# Shaping an antibody interface against Elongin-B

A glutamate stands out on one strand of Elongin-B, a negative charge at the end of a run of hydrophobic residues. Nearby lies a helix bearing leucines, a methionine and further glutamates. The antibody Fv considered here spans both features of this rodent target.

Target sequence: LQASALSVYLMIRRHKTTIFVEAQESSTVLELKLMVEGLLQRPPEQQRLYKNDQLLEDGKTLGECGFTRHTALPHAPATVGLAFGKDAAFEALCIEP

Starting design: VH: QVQLQESGPGLVKPSETLSLTCTVSGFSIDQYIWHWVRQAPGKGLEWLGVIQPDGDTYYNTPFTSRLTISVDTSKNQFSLKLSSVTAADTAVYYCARILASYFDHWGQGTLVTVSS VL: EIVLTQSPDFQSVTPKEKVTITCRASQSIYNFLHWYQQKPDQSPKLLIKHASELVSGIPSRFSGSGSGTDFTLTINSLEAEDAATYYCQQNRKNPFTFGQGTKLEIK

Co-folded model of the target and the binder:
Amino acid sequence: LQASALSVYLMIRRHKTTIFVEAQESSTVLELKLMVEGLLQRPPEQQRLYKNDQLLEDGKTLGECGFTRHTALPHAPATVGLAFGKDAAFEALCIEP
Amino acid sequence: QVQLQESGPGLVKPSETLSLTCTVSGFSIDQYIWHWVRQAPGKGLEWLGVIQPDGDTYYNTPFTSRLTISVDTSKNQFSLKLSSVTAADTAVYYCARILASYFDHWGQGTLVTVSS
Amino acid sequence: EIVLTQSPDFQSVTPKEKVTITCRASQSIYNFLHWYQQKPDQSPKLLIKHASELVSGIPSRFSGSGSGTDFTLTINSLEAEDAATYYCQQNRKNPFTFGQGTKLEIK
């Protein structure tokens, strides 16, 4: 019923880069950005995260964004798009195959 | 299954360059973030640095002038070079994969001794 | 740099007893704190991720708690094979850092 049973598995993708991560359904988008900051050294205010083309809000949980243990599986992880920016000048979302 | 294997000379002379390679099997190296960690005999773990998929690197502060981490995607390998070594650089060197925030796979480690 | 301080450095423990190991961070690292076990001549092995999440395949006698700056690894009913050195590790910010280690011996 608790934490580890609600894990979601994600591919964070930007340009040609794909990074596998594990998170919780109950984690917020902001918490995911903090994880990305530790990995890629870009602070949350310089990140935009997407599900498909939809920009994800910092205060929403991953579960609220539709990432669930049933749709984001270890062998079939869900994709989270990533775009970087600075001073509100963000690049367009671009995920290369 | 992801497997990491360190390789390189086990003995390096002082003032020379320590050079190691981590060979990755089971996944393409450009899909993950790769790190080097070391452990001096009888001591704790010390993080050395990281290489990101785009080739950017970050090195722990004591190593910024001596450490180079690089990747060779055609061989599915990433490498460590530590210049101007001293006996203080004697350690077991590990390559490791980070998943999210934690190291989920480690190489077996290779001892490098710095001695004349 | 974020310093992780473990306590104790060393502990000799009777089998079946409860062991607690603490890790304190010099600044908040939220739940980006992970615990590893390392036996002699082996690579570190992940036990607990994100402060409290038990890794699949790790015995349920291991548990973790804490957030922010104060974290605890607990081994309930210690087994002989748990004799090892334990490290906490943070990845909230570069440089990633480890605690100095806690060595457990079984009497």

All structures here are computed, and every effect on binding is an estimate drawn from them that no experiment has checked. Residues are numbered sequentially along each chain, not by an antibody convention.

At the start, the heavy chain loops cover target I19, F20 and V21 on the strand and M35, L39 and L40 on the helix. The glutamate, target E22, meets heavy Y102 and light K49. Light Y30, F32 and R92 line the helix. Each trial alters the best design so far, and its mutations are carried forward only if the prediction improves.

## Trial 1: Heavy Y102K

Heavy Y102K, in CDR-H3, is predicted to bind far more weakly. The tyrosine forms a hydrogen bond with target E22. Lysine might seem a natural partner for that acid, but the variant cannot be placed reliably on the target, so its contacts are unknown. The shape of the ring may matter more here than charge.

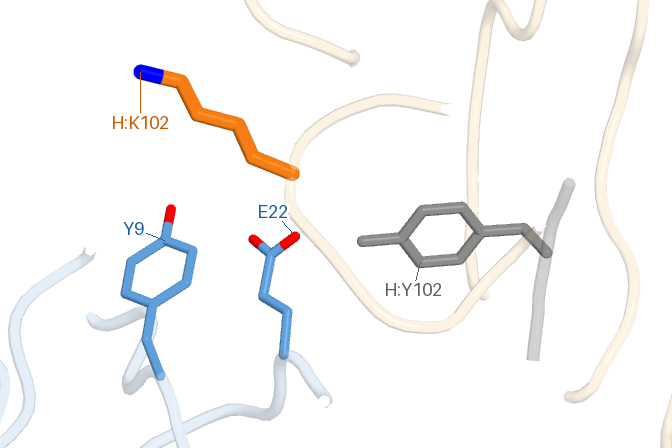
Heavy Y102K laid onto the earlier design's pose, with the old side chain gray, the new one orange, and target Y9 and E22 blue. The close-ups each come from a single predicted structure, whose polar contacts are dashed; the description keeps to bonds found in a majority of the models.

## Trial 2: Heavy L99Y

Heavy L99Y comes out ahead in the prediction and is kept. Leucine at this CDR-H3 position rests against target F20 and V21. Tyrosine preserves those contacts and extends to E22, suggesting that its longer, flatter side chain covers the strand more fully.

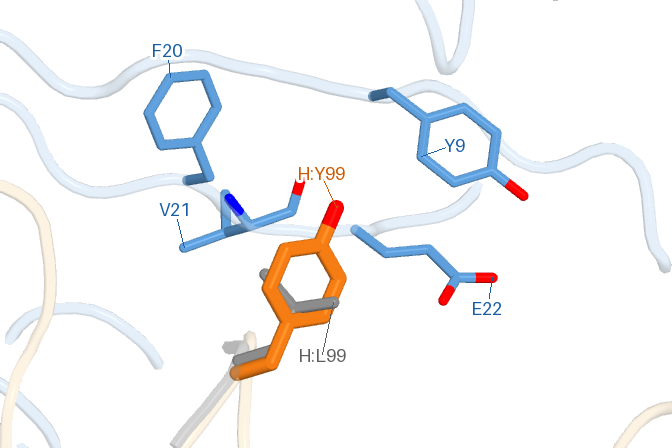
Heavy L99Y with target Y9, F20, V21 and E22.

## Trial 3: Light F32Y

With light F32Y, in CDR-L1, predicted affinity decreases. Either ring lies against target L34 and M35, and tyrosine adds a hydrogen bond to the backbone of target E31. Elsewhere, heavy P53 loses contact with target I19. The new bond may not repay the cost of stripping water from a hydroxyl beside a hydrophobic patch.

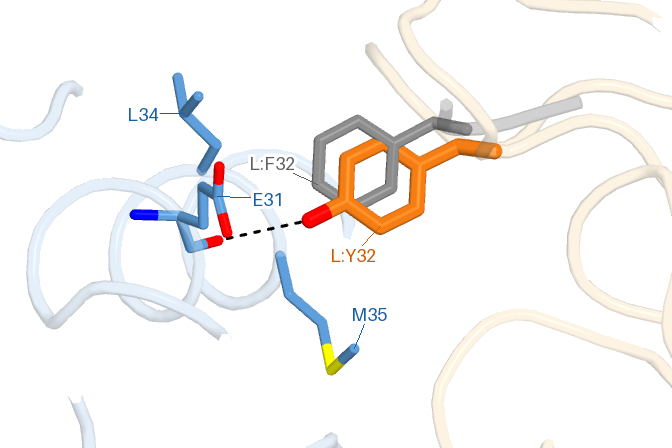
Light F32Y with target E31, L34 and M35.

## Trial 4: Heavy D30E and light N94F

Together, heavy D30E and light N94F leave predicted binding about the same. In CDR-H1, either acid only grazes target T18. In CDR-L3, phenylalanine gives up the asparagine's hydrogen bond to target Q41 but still leans against that residue, so the bond appears dispensable in this pairing.

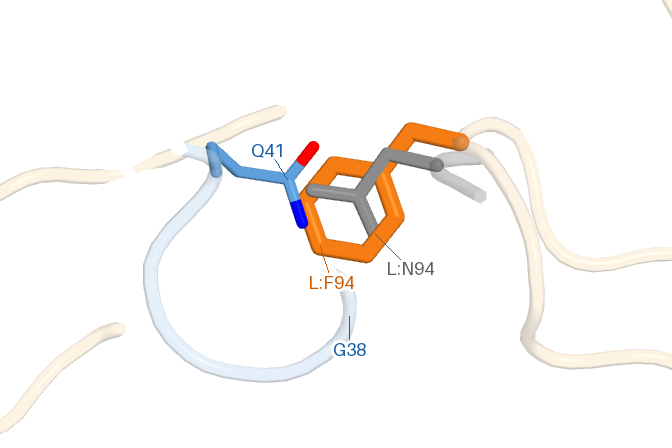
Light N94F with target G38 and Q41.

## Trial 5: Heavy S101V

Heavy S101V, in CDR-H3, is expected to hurt binding. Serine hardly reaches target M35, whereas valine presses against M35 and L39, and heavy A100 gains a backbone hydrogen bond with target F20. However, heavy Q31, P53 and Y99 lose their respective contacts with target F20, I19 and V21. The branched side chain may gain its place on the helix by shifting the loops along the strand.

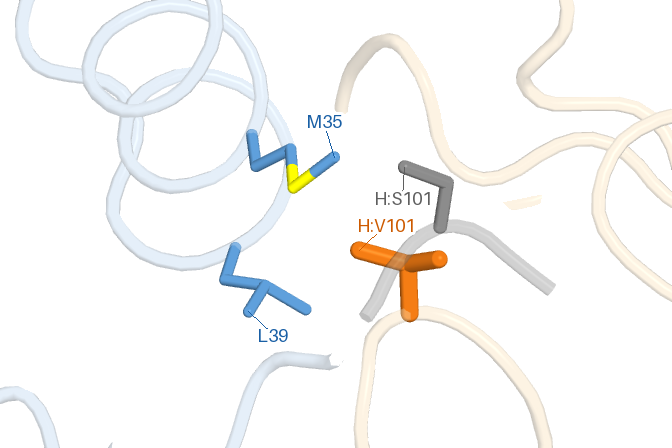
Heavy S101V with target M35 and L39.

## Trial 6: Heavy Y99I and Y102R

The combination of heavy Y99I and Y102R falls far behind in the prediction. It removes the CDR-H3 ring lying along target F20, V21 and E22, as well as the tyrosine hydrogen-bonded to E22. No dependable model of the complex emerges, and neither mutation can be blamed alone, although the result echoes the lysine at heavy position 102.

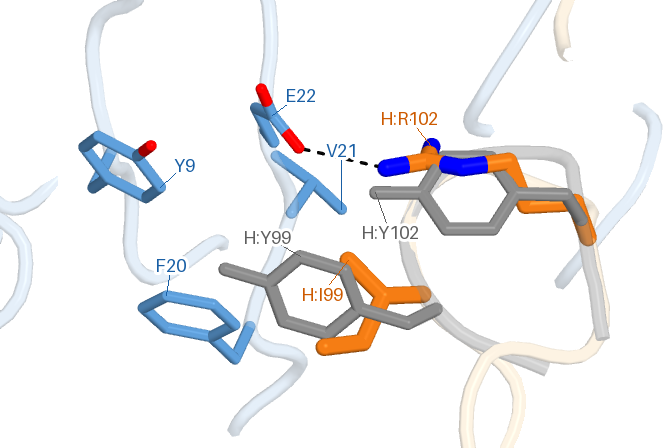
Heavy Y99I and Y102R with target Y9, F20, V21 and E22.

## Trial 7: Heavy A100S

Heavy A100S is predicted to bind more tightly and is carried forward. Alanine in this CDR-H3 position contacts target M35 on the helix. Serine instead engages the strand, touching V21, pairing backbone to backbone with F20 and hydrogen-bonding to the backbone of E22.

Heavy Q31, P53 and Y99 lose the same contacts as in trial 5, which also gains the F20 bond. The comparison suggests that serine's hold on target V21 and E22 helps make the difference.

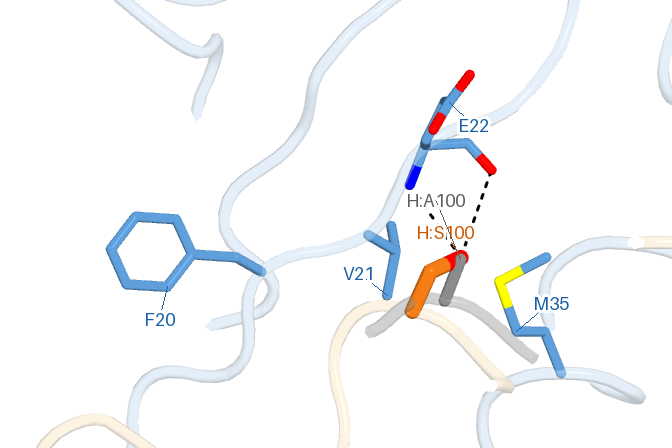
Heavy A100S with target F20, V21, E22 and M35.

## Trial 8: Heavy Y58F and Y99R

When heavy Y58F and Y99R are combined, predicted affinity decreases sharply. In CDR-H2, phenylalanine loses the tyrosine's contact with target Q41. In CDR-H3, arginine leaves target F20 and merely brushes Y9 and E22, while heavy S100 loses its backbone bond to F20. Disruption along the strand is a plausible cause, though the two mutations are not separated.

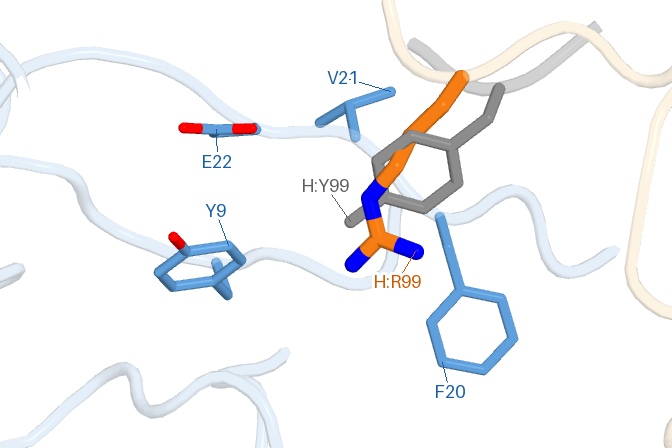
Heavy Y99R with target Y9, F20, V21 and E22.

## Trial 9: Heavy Y99G

Heavy Y99G is predicted to bind more weakly. Glycine has no ring to set against target F20 and only skims L39. The hydrogen bonds from heavy S100 to target F20 and from heavy Y102 to target E22 also disappear. New contacts of heavy Q52, P53 and S100 with target L40, I19 and M35, respectively, do not compensate. The tyrosine probably helps hold its neighbors in register with the strand.

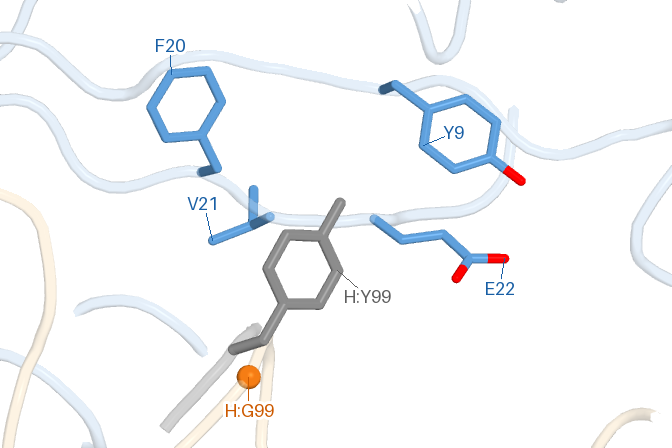
Heavy Y99G with target Y9, F20, V21 and E22.

## Trial 10: Heavy I33F and light E53R

With heavy I33F and light E53R, predicted affinity increases, and both join the best design so far. In CDR-H1, phenylalanine retains the contacts with target I19 and L39 and also reaches L40, although heavy Q52 and I98 lose touch with L40 and L39, respectively.

In CDR-L2, the old glutamate sits near the like charge of target E22. Arginine turns that repulsion into a salt bridge and lies against target Q24. Fuller hydrophobic packing, better charge pairing or both could account for the gain.

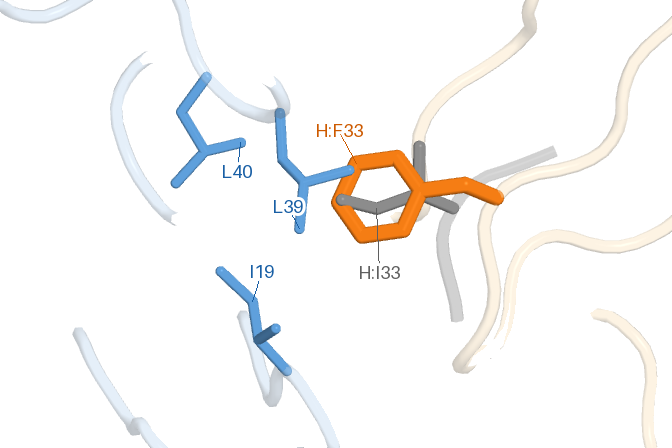
Heavy I33F with target I19, L39 and L40.

## Trial 11: Heavy Y58N

Heavy Y58N comes out about level in the prediction, so tyrosine stays. Both side chains contact target Q41 from CDR-H2, suggesting that this polar loop residue does not require an aromatic partner.

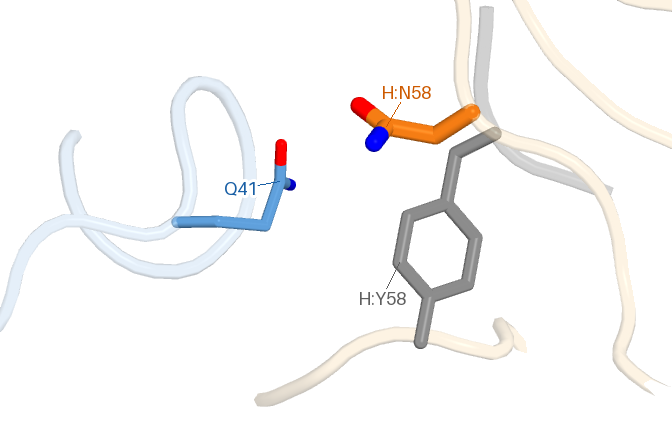
Heavy Y58N with target Q41.

## Trial 12: Heavy Q31H

Heavy Q31H, in CDR-H1, is expected to make little difference to binding. Glutamine makes only glancing contact with target T18 and F20, while histidine settles against both. The contacts do not explain why this closer fit brings no gain.

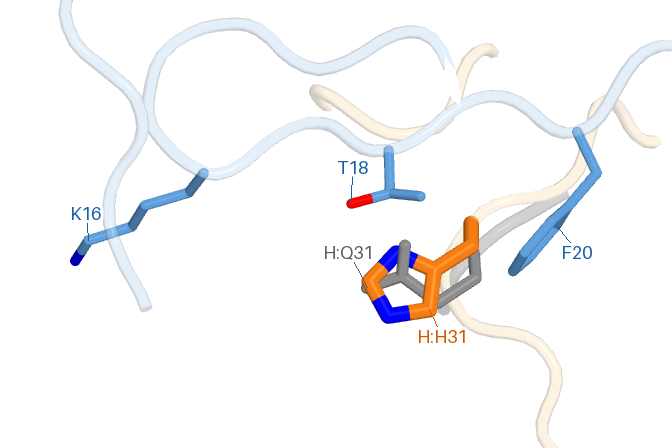
Heavy Q31H with target K16, T18 and F20.

## Trial 13: Heavy D54E and Y58N

Pairing heavy D54E with Y58N, both in CDR-H2, leaves predicted affinity essentially unchanged. Aspartate has no lasting target contact, but the longer glutamate reaches target K16, without forming a salt bridge. Asparagine here keeps only a faint contact with target Q41. The effects may be small or may cancel.

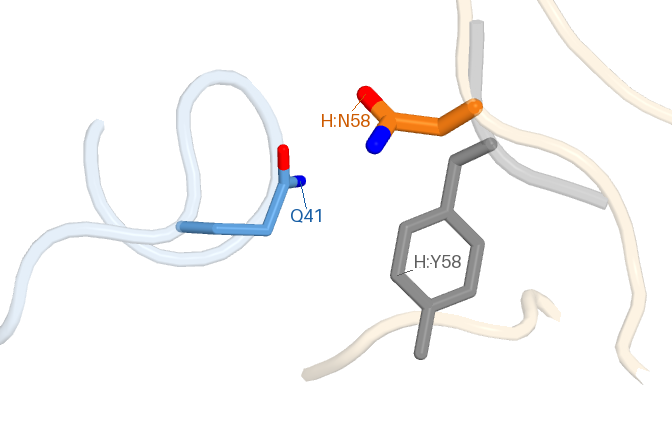
Heavy Y58N in the paired variant, with target Q41.

## Trial 14: Light S56M and K93R

Light S56M with K93R is predicted to bind about as tightly as the best design so far. In CDR-L2, neither serine nor methionine consistently meets the target. In CDR-L3, arginine turns the lysine's marginal contact with target E37 into a salt bridge. Light R92 already pairs with that acid, which may leave little for another cation to add.

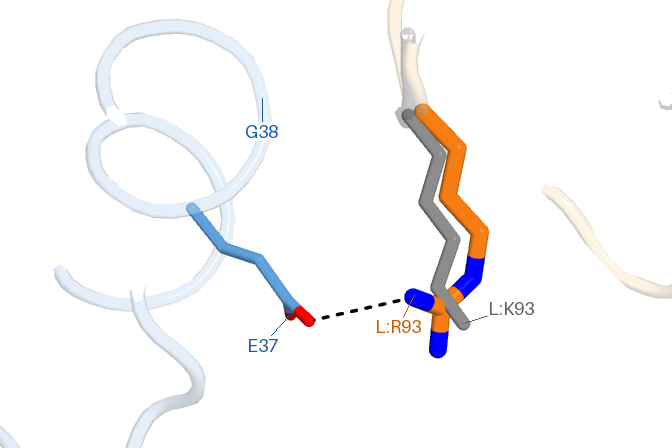
Light K93R with target E37 and G38.

## Trial 15: Light F32R

Light F32R comes out behind in the prediction. Phenylalanine covers target L34 and M35. Arginine keeps the M35 contact but exchanges packing against L34 for a hydrogen bond to its backbone. As with tyrosine, a polar group seems poorly suited to this hydrophobic face of the helix, even when it finds a partner.

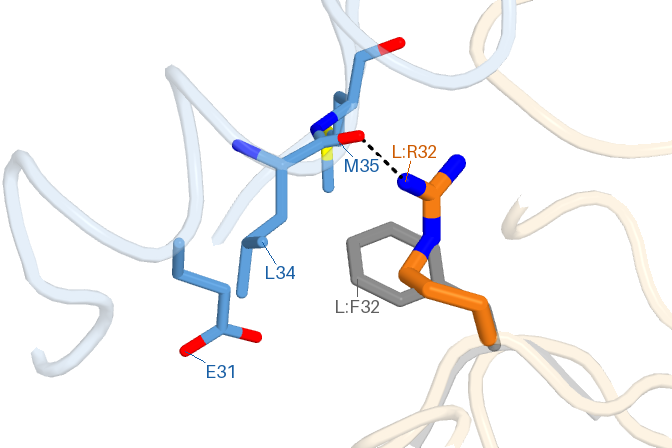
Light F32R with target E31, L34 and M35.

## Trial 16: Light R92K

After light R92K, in CDR-L3, predicted affinity holds roughly steady. Lysine preserves the arginine's salt bridge with target E37, so either long, positive side chain appears adequate. Arginine is retained.

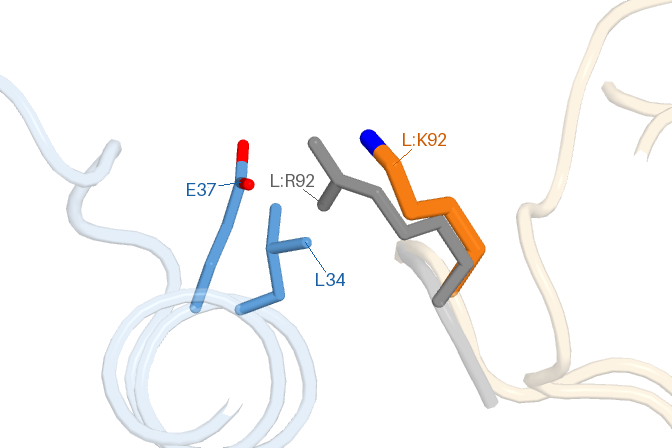
Light R92K with target L34 and E37.

## Trial 17: Light F32L

Light F32L is expected neither to help nor to hurt appreciably, and it is not adopted. Leucine keeps the contact with target L34 but loses M35, while light R53 gains a hydrogen bond to target S7. Set beside the tyrosine and arginine variants, this suggests that nonpolar character matters more here than aromaticity.

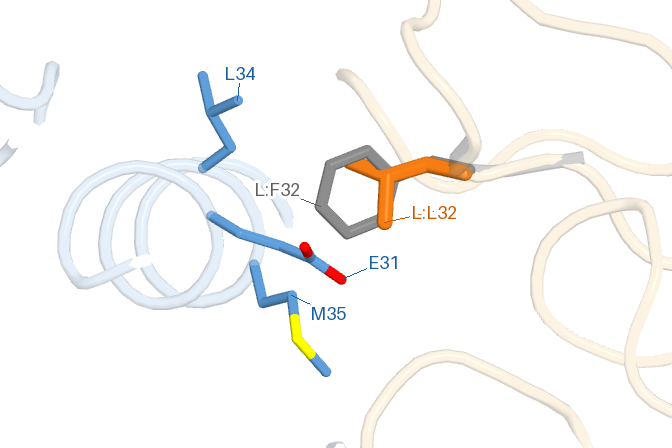
Light F32L with target E31, L34 and M35.

## Trial 18: Heavy F33W and S100V

Heavy F33W with S100V is predicted to bind much more weakly. Tryptophan maintains the contacts with target I19, L39 and L40 and adds a hydrogen bond to the T18 backbone. Valine touches target F20, V21 and M35 but lacks serine's hydrogen bonds to the strand. Light F96 also loses contact with target G38. The lost bonds or the added bulk at either position could be responsible.

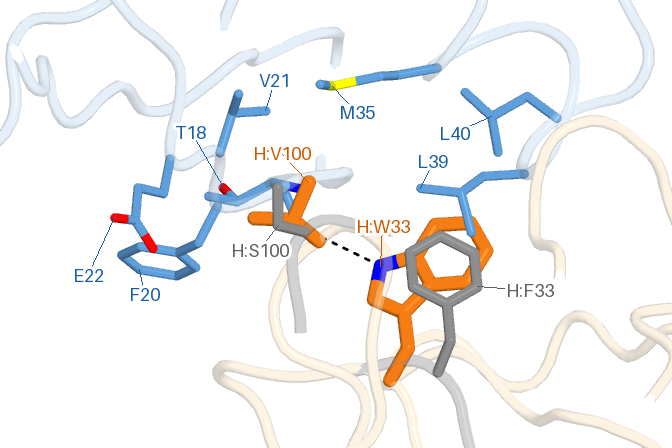
Heavy S100V and F33W with target T18, F20, V21, E22, M35, L39 and L40.

## The resulting design

The best design overall is that of trial 10, which carries heavy I33F, L99Y and A100S together with light E53R. It comes out far ahead of the start in the prediction, and its interface is modeled with confidence.

Final design: VH: QVQLQESGPGLVKPSETLSLTCTVSGFSIDQYFWHWVRQAPGKGLEWLGVIQPDGDTYYNTPFTSRLTISVDTSKNQFSLKLSSVTAADTAVYYCARIYSSYFDHWGQGTLVTVSS VL: EIVLTQSPDFQSVTPKEKVTITCRASQSIYNFLHWYQQKPDQSPKLLIKHASRLVSGIPSRFSGSGSGTDFTLTINSLEAEDAATYYCQQNRKNPFTFGQGTKLEIK

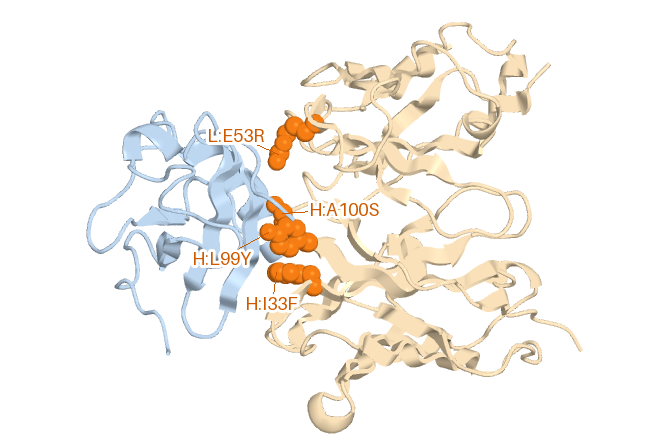
The whole final complex, with the target pale blue, the binder pale orange and the side chains that differ from the start as orange spheres.

## What this target wants from a binder

Along the strand, the predictions favor a closely fitted CDR-H3: tyrosine at heavy 99 against target F20, a small, polar serine at heavy 100 bonding to the target backbone, and tyrosine at heavy 102 bonding to target E22. Light K49 and R53 supply positive charge around E22, and heavy F33 spans target I19, L39 and L40, though light R53 and heavy F33 are supported only as a pair.

On the helix, the predictions favor nonpolar phenylalanine or leucine at light 32 and accept either arginine or lysine at light 92, opposite target E37. Added contacts from heavy 31, heavy 54 or light 93 bring no evident benefit.

The predictions argue against polar groups at light 32, a positive residue at heavy 102, loss of the ring at heavy 99, valine at heavy 101, and enlarging heavy 33 and 100 together. A new contact is best judged alongside what it displaces, especially between CDR-H3 and the strand.